Refining a minibinder against a RelE/ParE family toxin

The target is a RelE/ParE family toxin from a type II toxin-antitoxin system of Gammaproteobacteria, possibly a single domain of it: MTRSDEYMNSLKAKLWQLLRQPKTGKARPELSPDIYSASVTSHIIFYRIHQKELQVIRILHARQDVTRHL

The starting binder has 76 residues: MSEEDLEKVRELVRKAREIREKARRGEFTEEDNEELSRAFTALIIILLKNAHDIPDEAMELLDEFEDIEDEVADLQ

The predicted pose of the binder on its target:
Amino acid sequence: MTRSDEYMNSLKAKLWQLLRQPKTGKARPELSPDIYSASVTSHIIFYRIHQKELQVIRILHARQDVTRHL
Amino acid sequence: MSEEDLEKVRELVRKAREIREKARRGEFTEEDNEELSRAFTALIIILLKNAHDIPDEAMELLDEFEDIEDEVADLQ
Repeated sequence: MTRSDEYMNSLKAKLWQLLRQPKTGKARPELSPDIYSASVTSHIIFYRIHQKELQVIRILHARQDVTRHL
Repeated sequence: MSEEDLEKVRELVRKAREIREKARRGEFTEEDNEELSRAFTALIIILLKNAHDIPDEAMELLDEFEDIEDEVADLQ
């Protein structure tokens, strides 16, 4: 059981959750009307739902998210 | 995982190492941040594509990428 094993398991579980309930992520209309974000461990997933497909756009380290001044 | 995919994973981690060195020198820019996030995203996509057959080397490379990200964040 390594950090990367746990990370991949968490990521897969999060992606399944978002496919079933895509609106559980945070809407990001300042980027585009169809973009959402969701946290997984130390990263933020930016994704879009298009034709019932989840498209991963970017995975950003949470401490490096420059879309907001923290 | 194909040899092509594994070599791409290695390339992505090499890019992350280069960015870490820039950050250690105080030369980290917003362009570097975007490049790092794009490289991590590409790495994860390769691993998800190969989820049933990820060699130990690729998982170790993911560990290294995550360590690099933590260090770069700490340096900021």

The binder meets the target with its second and third helices. Its Phe40, Ile44, Leu47, Leu48 and Leu62 cover a hydrophobic patch built around target Tyr7, Met8, Leu11 and Ile59. Binder Thr41 lies against the target strand carrying Arg58 and Ile59, while acidic residues on helix 3 pair with target Arg3 and Arg63. All structures and effects described here come from comparing computed predictions, and none was measured.

Each design is made from and compared with the reference, the best design so far, which at first is the starting sequence. Changes always refer to binder positions.

The first design combines T41I and E69F, and predicted binding is much weaker. In the reference, Thr41 hydrogen bonds to the backbone of target Ile59, and Glu69 to target His43. Neither new side chain can make those bonds, but the variant has no reliable bound structure, so the cause is uncertain.

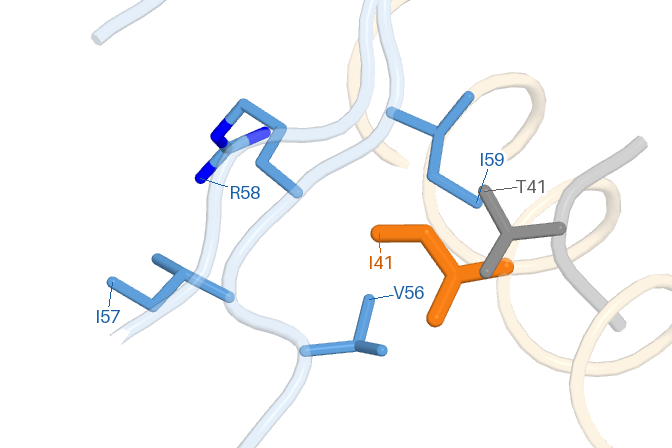
T41I beside target Val56, Ile57, Arg58 and Ile59, with the old side chain in gray, the new one in orange and target residues in blue. These views use one predicted model apiece and draw its polar contacts as dashes; the discussion ignores those that don't recur across predictions.

N33D with L62F is computed to be strongly unfavorable. Binder Asn33 only grazes target Gln64, whereas Leu62 rests against target Ser4 and Met8. The more closely packed position is the likelier source of trouble, though this pair cannot separate the two.

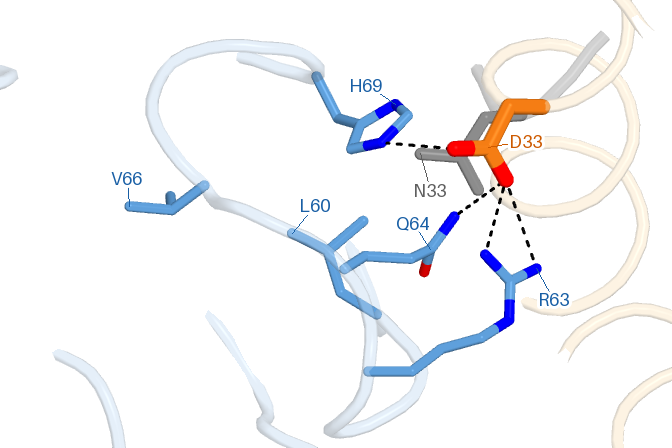
N33D near target Leu60, Arg63, Gln64 and His69.

Together, L47I and D67G are expected to reduce affinity. The first reshapes a side chain that touches target Met8. The second removes a salt bridge to target Arg3 and puts flexible glycine into a helix. Either could account for the loss.

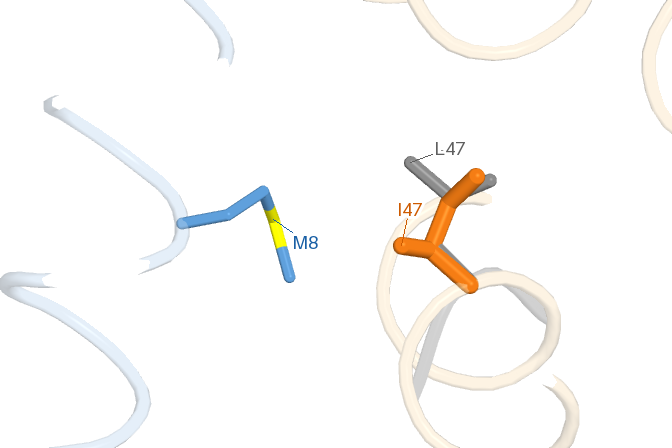
L47I next to target Met8.

With L62F alone, the modelled interaction gets weaker. The binder cannot be placed with confidence, but a rigid aromatic ring may fit poorly where leucine meets target Ser4 and Met8. Being hydrophobic does not guarantee a fit on a hydrophobic patch.

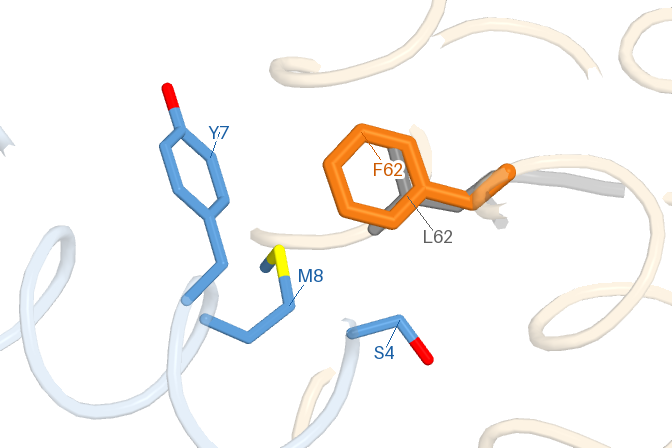
L62F with target Ser4, Tyr7 and Met8.

The pair S37V and I44K is predicted to be very damaging. Binder Ser37 makes only glancing contact, but Ile44 sits among target Tyr7, Leu11 and Ile59. Burying a lysine charge there would be costly, which is a plausible explanation, although the valine may contribute.

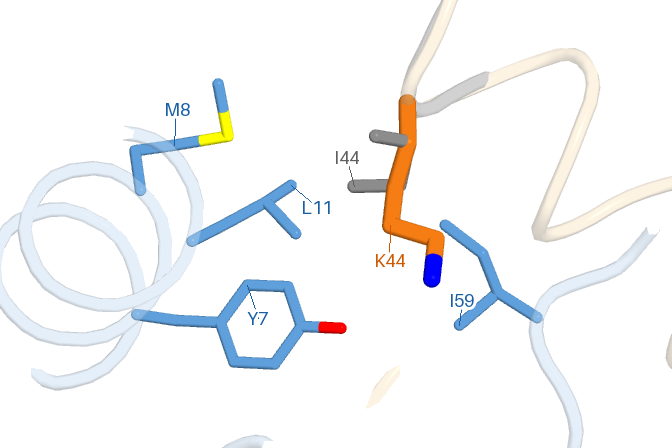
I44K laid onto the reference pose, among target Tyr7, Met8, Leu11 and Ile59.

On its own, N33D is predicted to be tolerated, with essentially no change. Asp33 hydrogen bonds to target Gln64 and His69. Elsewhere, binder Glu34 gains a salt bridge to target Arg58, while binder Asp70 loses one to target Arg63. The gains and losses may cancel, and the starting sequence remains the reference.

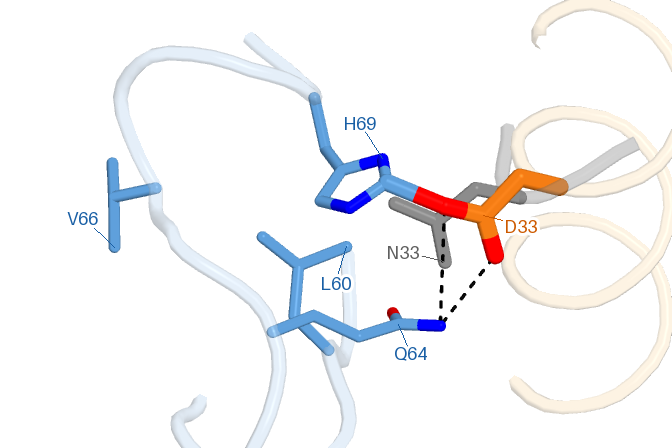
N33D with target Leu60, Gln64, Val66 and His69.

Combining N33D, I44L and L47F makes predicted binding far weaker. Since N33D was neutral alone, suspicion falls on the changes facing target Tyr7, Met8 and Leu11. Phe47 might crowd the methionine, but no dependable structure is available to check this.

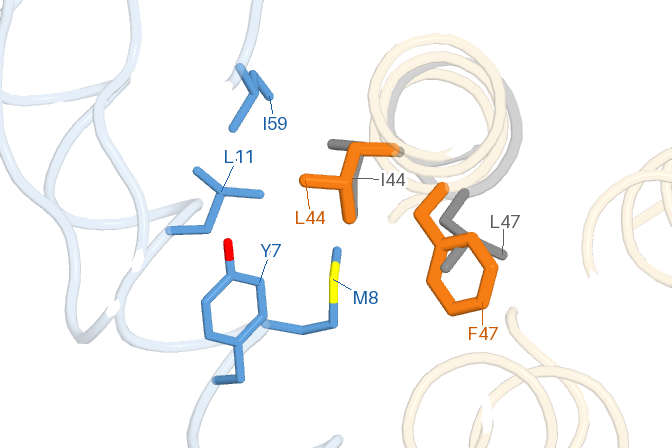
I44L and L47F against target Tyr7, Met8, Leu11 and Ile59.

A design with T41I, I44L and E66L is computed to be favorable. Ile41 gives up threonine's hydrogen bond but extends its packing along the target strand to Val56. Leu44 keeps target Tyr7 and Leu11 while losing Ile59, and Leu66 still lies against target Arg3 and Tyr7 without the former salt bridge. Binder Arg38 also no longer sits close to the like charge of target Arg58.

Broader nonpolar coverage and less repulsion may outweigh the lost polar bonds, though no single change can be credited. Both T41I and I44L appeared earlier in unfavorable combinations, so a poor combination does not rule out its members. All three changes enter the new reference.

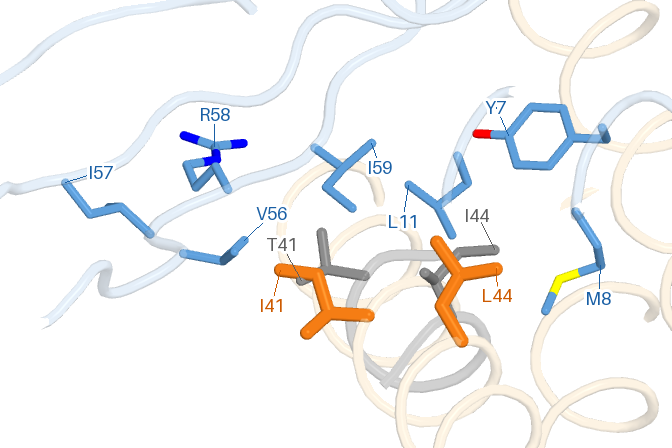
T41I and I44L with target Tyr7, Met8, Leu11 and the strand from Val56 to Ile59.

On this background, L62F is expected to reduce affinity sharply. Leu62 still contacts target Ser4 and Met8 in the reference, and its replacement again leaves no trustworthy complex. A loss in both backgrounds strengthens the inference that this space suits leucine better than a ring.

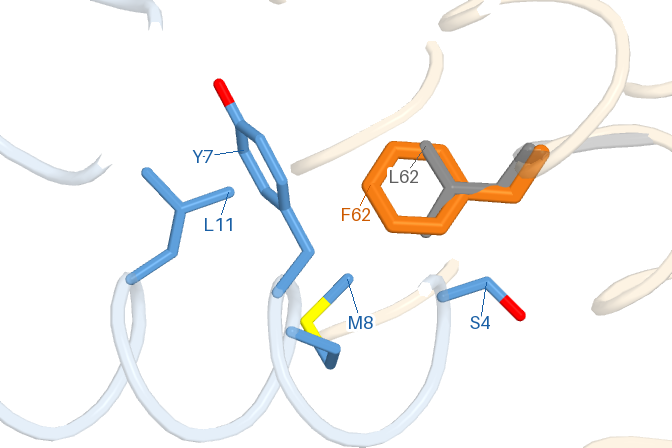
L62F beside target Ser4, Tyr7, Met8 and Leu11.

With N33D, L47M and M59K, the modelled interaction gets weaker. Asp33 adds contact with target His69, Met47 stays on target Met8, and Lys59 trades packing on target Ser4 and Met8 for a salt bridge to Asp5. Binder Ile41 also loses touch with target Val56. These mixed shifts do not identify a culprit.

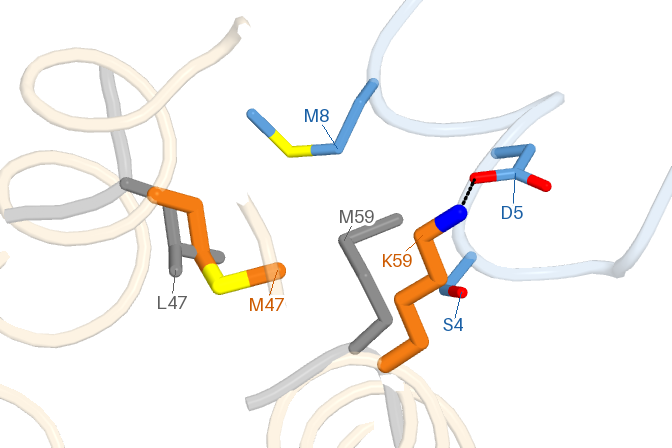
M59K and L47M near target Ser4, Asp5 and Met8.

E30R plus L44M is computed to be highly unfavorable. Binder Glu30 forms a salt bridge with target Arg58 in the reference, so arginine could turn attraction into repulsion. Methionine may also disturb the packing that Leu44 makes with target Tyr7 and Leu11.

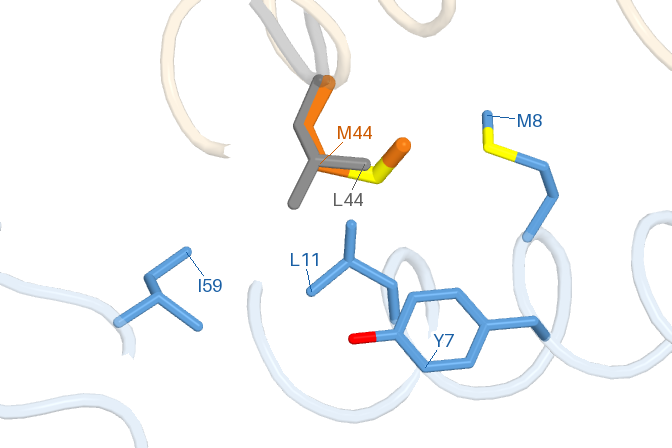
L44M among target Tyr7, Met8, Leu11 and Ile59.

Pairing M59K with E69F makes predicted binding much stronger. Lys59 keeps the backbone hydrogen bond to target Ser4 and pairs with target Asp5. Phe69 loses glutamate's hydrogen bond to target His43, but packs against that histidine and reaches target Ile59 and Leu60. Binder Ser37 also settles against target Arg58.

A matched charge and a wider nonpolar contact could both help. Each change previously belonged to an unfavorable design, which suggests that the surrounding sequence matters. Both are carried into the new reference.

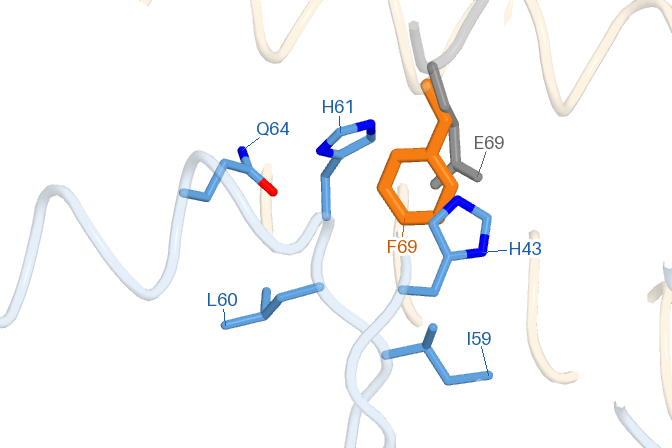
E69F beside target His43, Ile59, Leu60 and His61.

L44M by itself is predicted to be damaging. Met44 retains contact with target Leu11 but loses Tyr7. Branched leucine appears to span these two residues better than the slimmer, more flexible methionine.

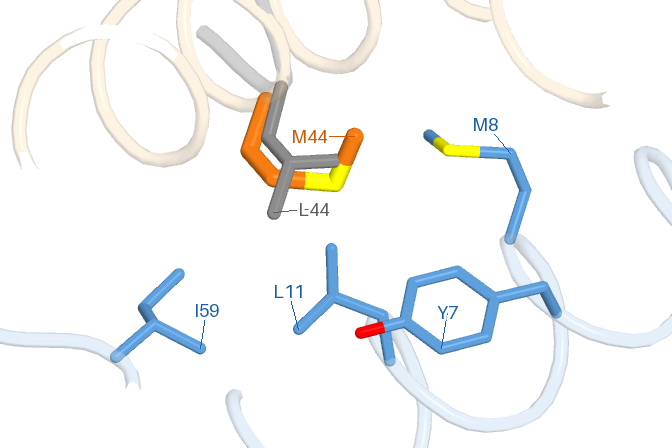
L44M with target Tyr7, Met8, Leu11 and Ile59.

For I41V with A73T, predicted binding is weaker. Val41 still touches target Val56, Arg58 and Ile59, and Thr73 keeps alanine's neighbors, target His61 and Arg63, so the contacts do not explain the result. Valine may fill the space less fully, and threonine generally suits helices less well than alanine.

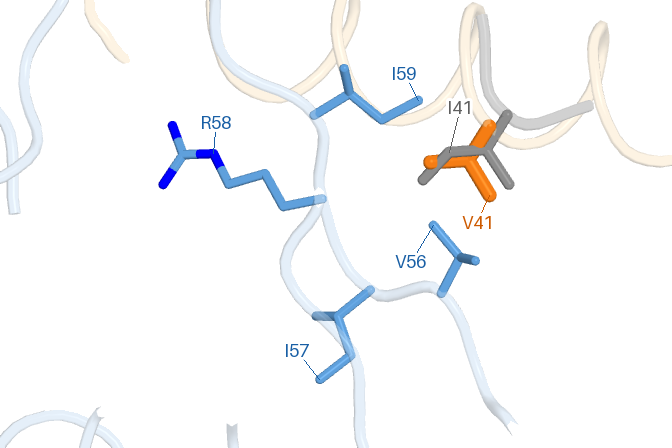
I41V along target Val56, Ile57, Arg58 and Ile59.

S37T and D63T together are expected to reduce affinity greatly. In the reference, Ser37 hydrogen bonds to the backbone of target Ile59, and Asp63 to target Ser4. Threonine can also form hydrogen bonds, but its branch close to the backbone may spoil the geometry at either site.

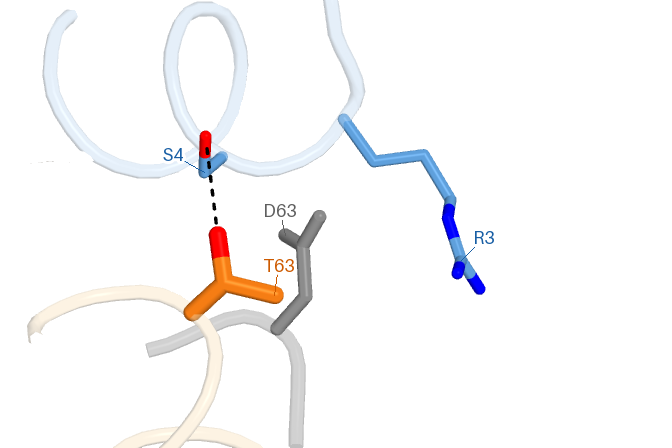
D63T next to target Arg3 and Ser4.

K59N leaves predicted binding about the same. Asn59 loses the salt bridge to target Asp5 but keeps the backbone hydrogen bond to target Ser4, while binder Asp63 gains a salt bridge and a backbone hydrogen bond with target Arg3. The lysine's charge pair therefore seems replaceable. The reference keeps Lys59.

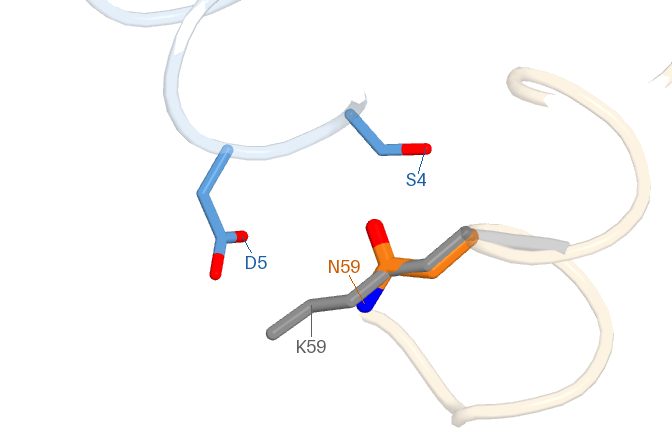
K59N beside target Ser4 and Asp5.

N50E is expected to enhance affinity. Neither Asn50 nor Glu50 makes a lasting contact with the target, so any effect is presumably indirect. Binder Asp63 engages target Arg3 and binder Lys59 packs against target Asp5, while Phe69 loses contact with target Ile59. Added negative charge might suit this arginine-rich site, but the contacts do not settle the cause. The change is kept.

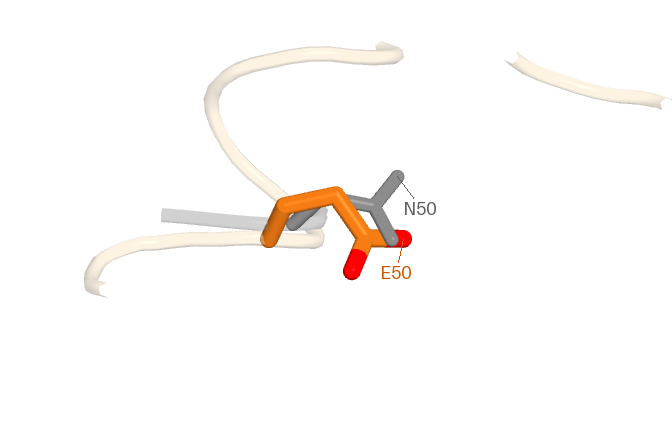
N50E, with no target residue close enough to be drawn.

With S37W, L44Y and D70Q, the modelled interaction gets much weaker. In the reference, binder Ser37 lies against target Arg58 and hydrogen bonds to the backbone of target Ile59, Leu44 touches target Tyr7 and Leu11, and Asp70 hydrogen bonds to target His61. Tryptophan and tyrosine may be too bulky for their sites, and glutamine removes a negative charge beside the histidine. The bound structure is too uncertain to tell these possibilities apart, and the reference stays as it is.

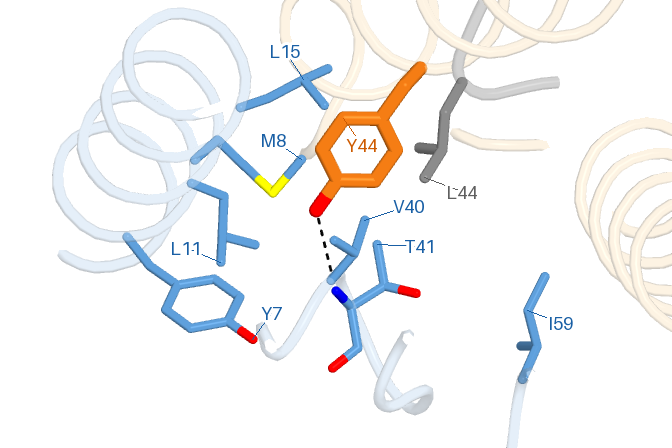
L44Y among target Tyr7, Met8, Leu11, Leu15 and Ile59.

The best design overall carries T41I, I44L, N50E, M59K, E66L and E69F. Its interface is predicted with confidence, and its modelled binding is far stronger than that of the start.

Its sequence is: MSEEDLEKVRELVRKAREIREKARRGEFTEEDNEELSRAFIALLIILLKEAHDIPDEAKELLDEFLDIFDEVADLQ

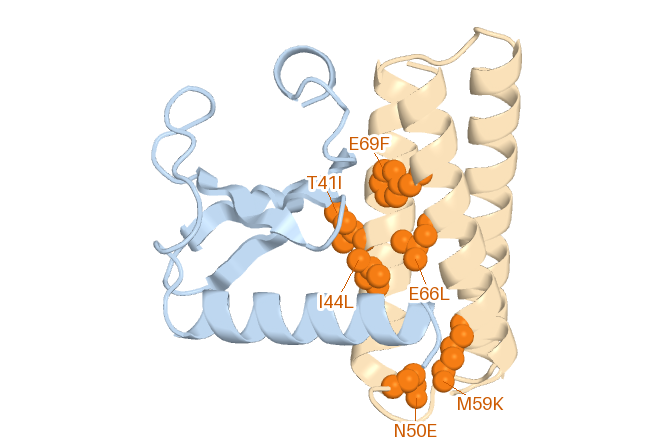
The whole final complex, with the target in pale blue, the binder in pale orange and side chains that differ from the start as orange spheres.

Against this target, the predictions favor a closely fitted hydrophobic center. Binder Phe40 and leucines 44, 47, 48, 62 and 66 cover the surface around target Tyr7, Met8 and Leu11. Binder Ile41 follows the target strand from Val56 to Ile59, and Phe69 rests on target His43. The changes retained at 41, 44, 66 and 69 were tried only in combinations, so they are best kept together.

Around that center, the favored residues are polar. Binder Ser37 offers a small hydrogen-bonding side chain to the backbone of target Ile59, and binder Glu30 and Asn33 bond to target His69. On helix 3, Asp63 and Asp67 pair with target Arg3, Asp70 with target His61, and Asp74 with target Arg63. Binder position 59 accepts lysine or asparagine, and glutamate is preferred to asparagine at 50.

The clearest things to avoid in the binder are phenylalanine at 62 and methionine at 44, each predicted to weaken binding on its own. Evidence from combinations, which is less certain, also argues against lysine or tyrosine at 44, arginine at 30, glycine at 67, threonine at 63, and replacing Ser37 or Leu47.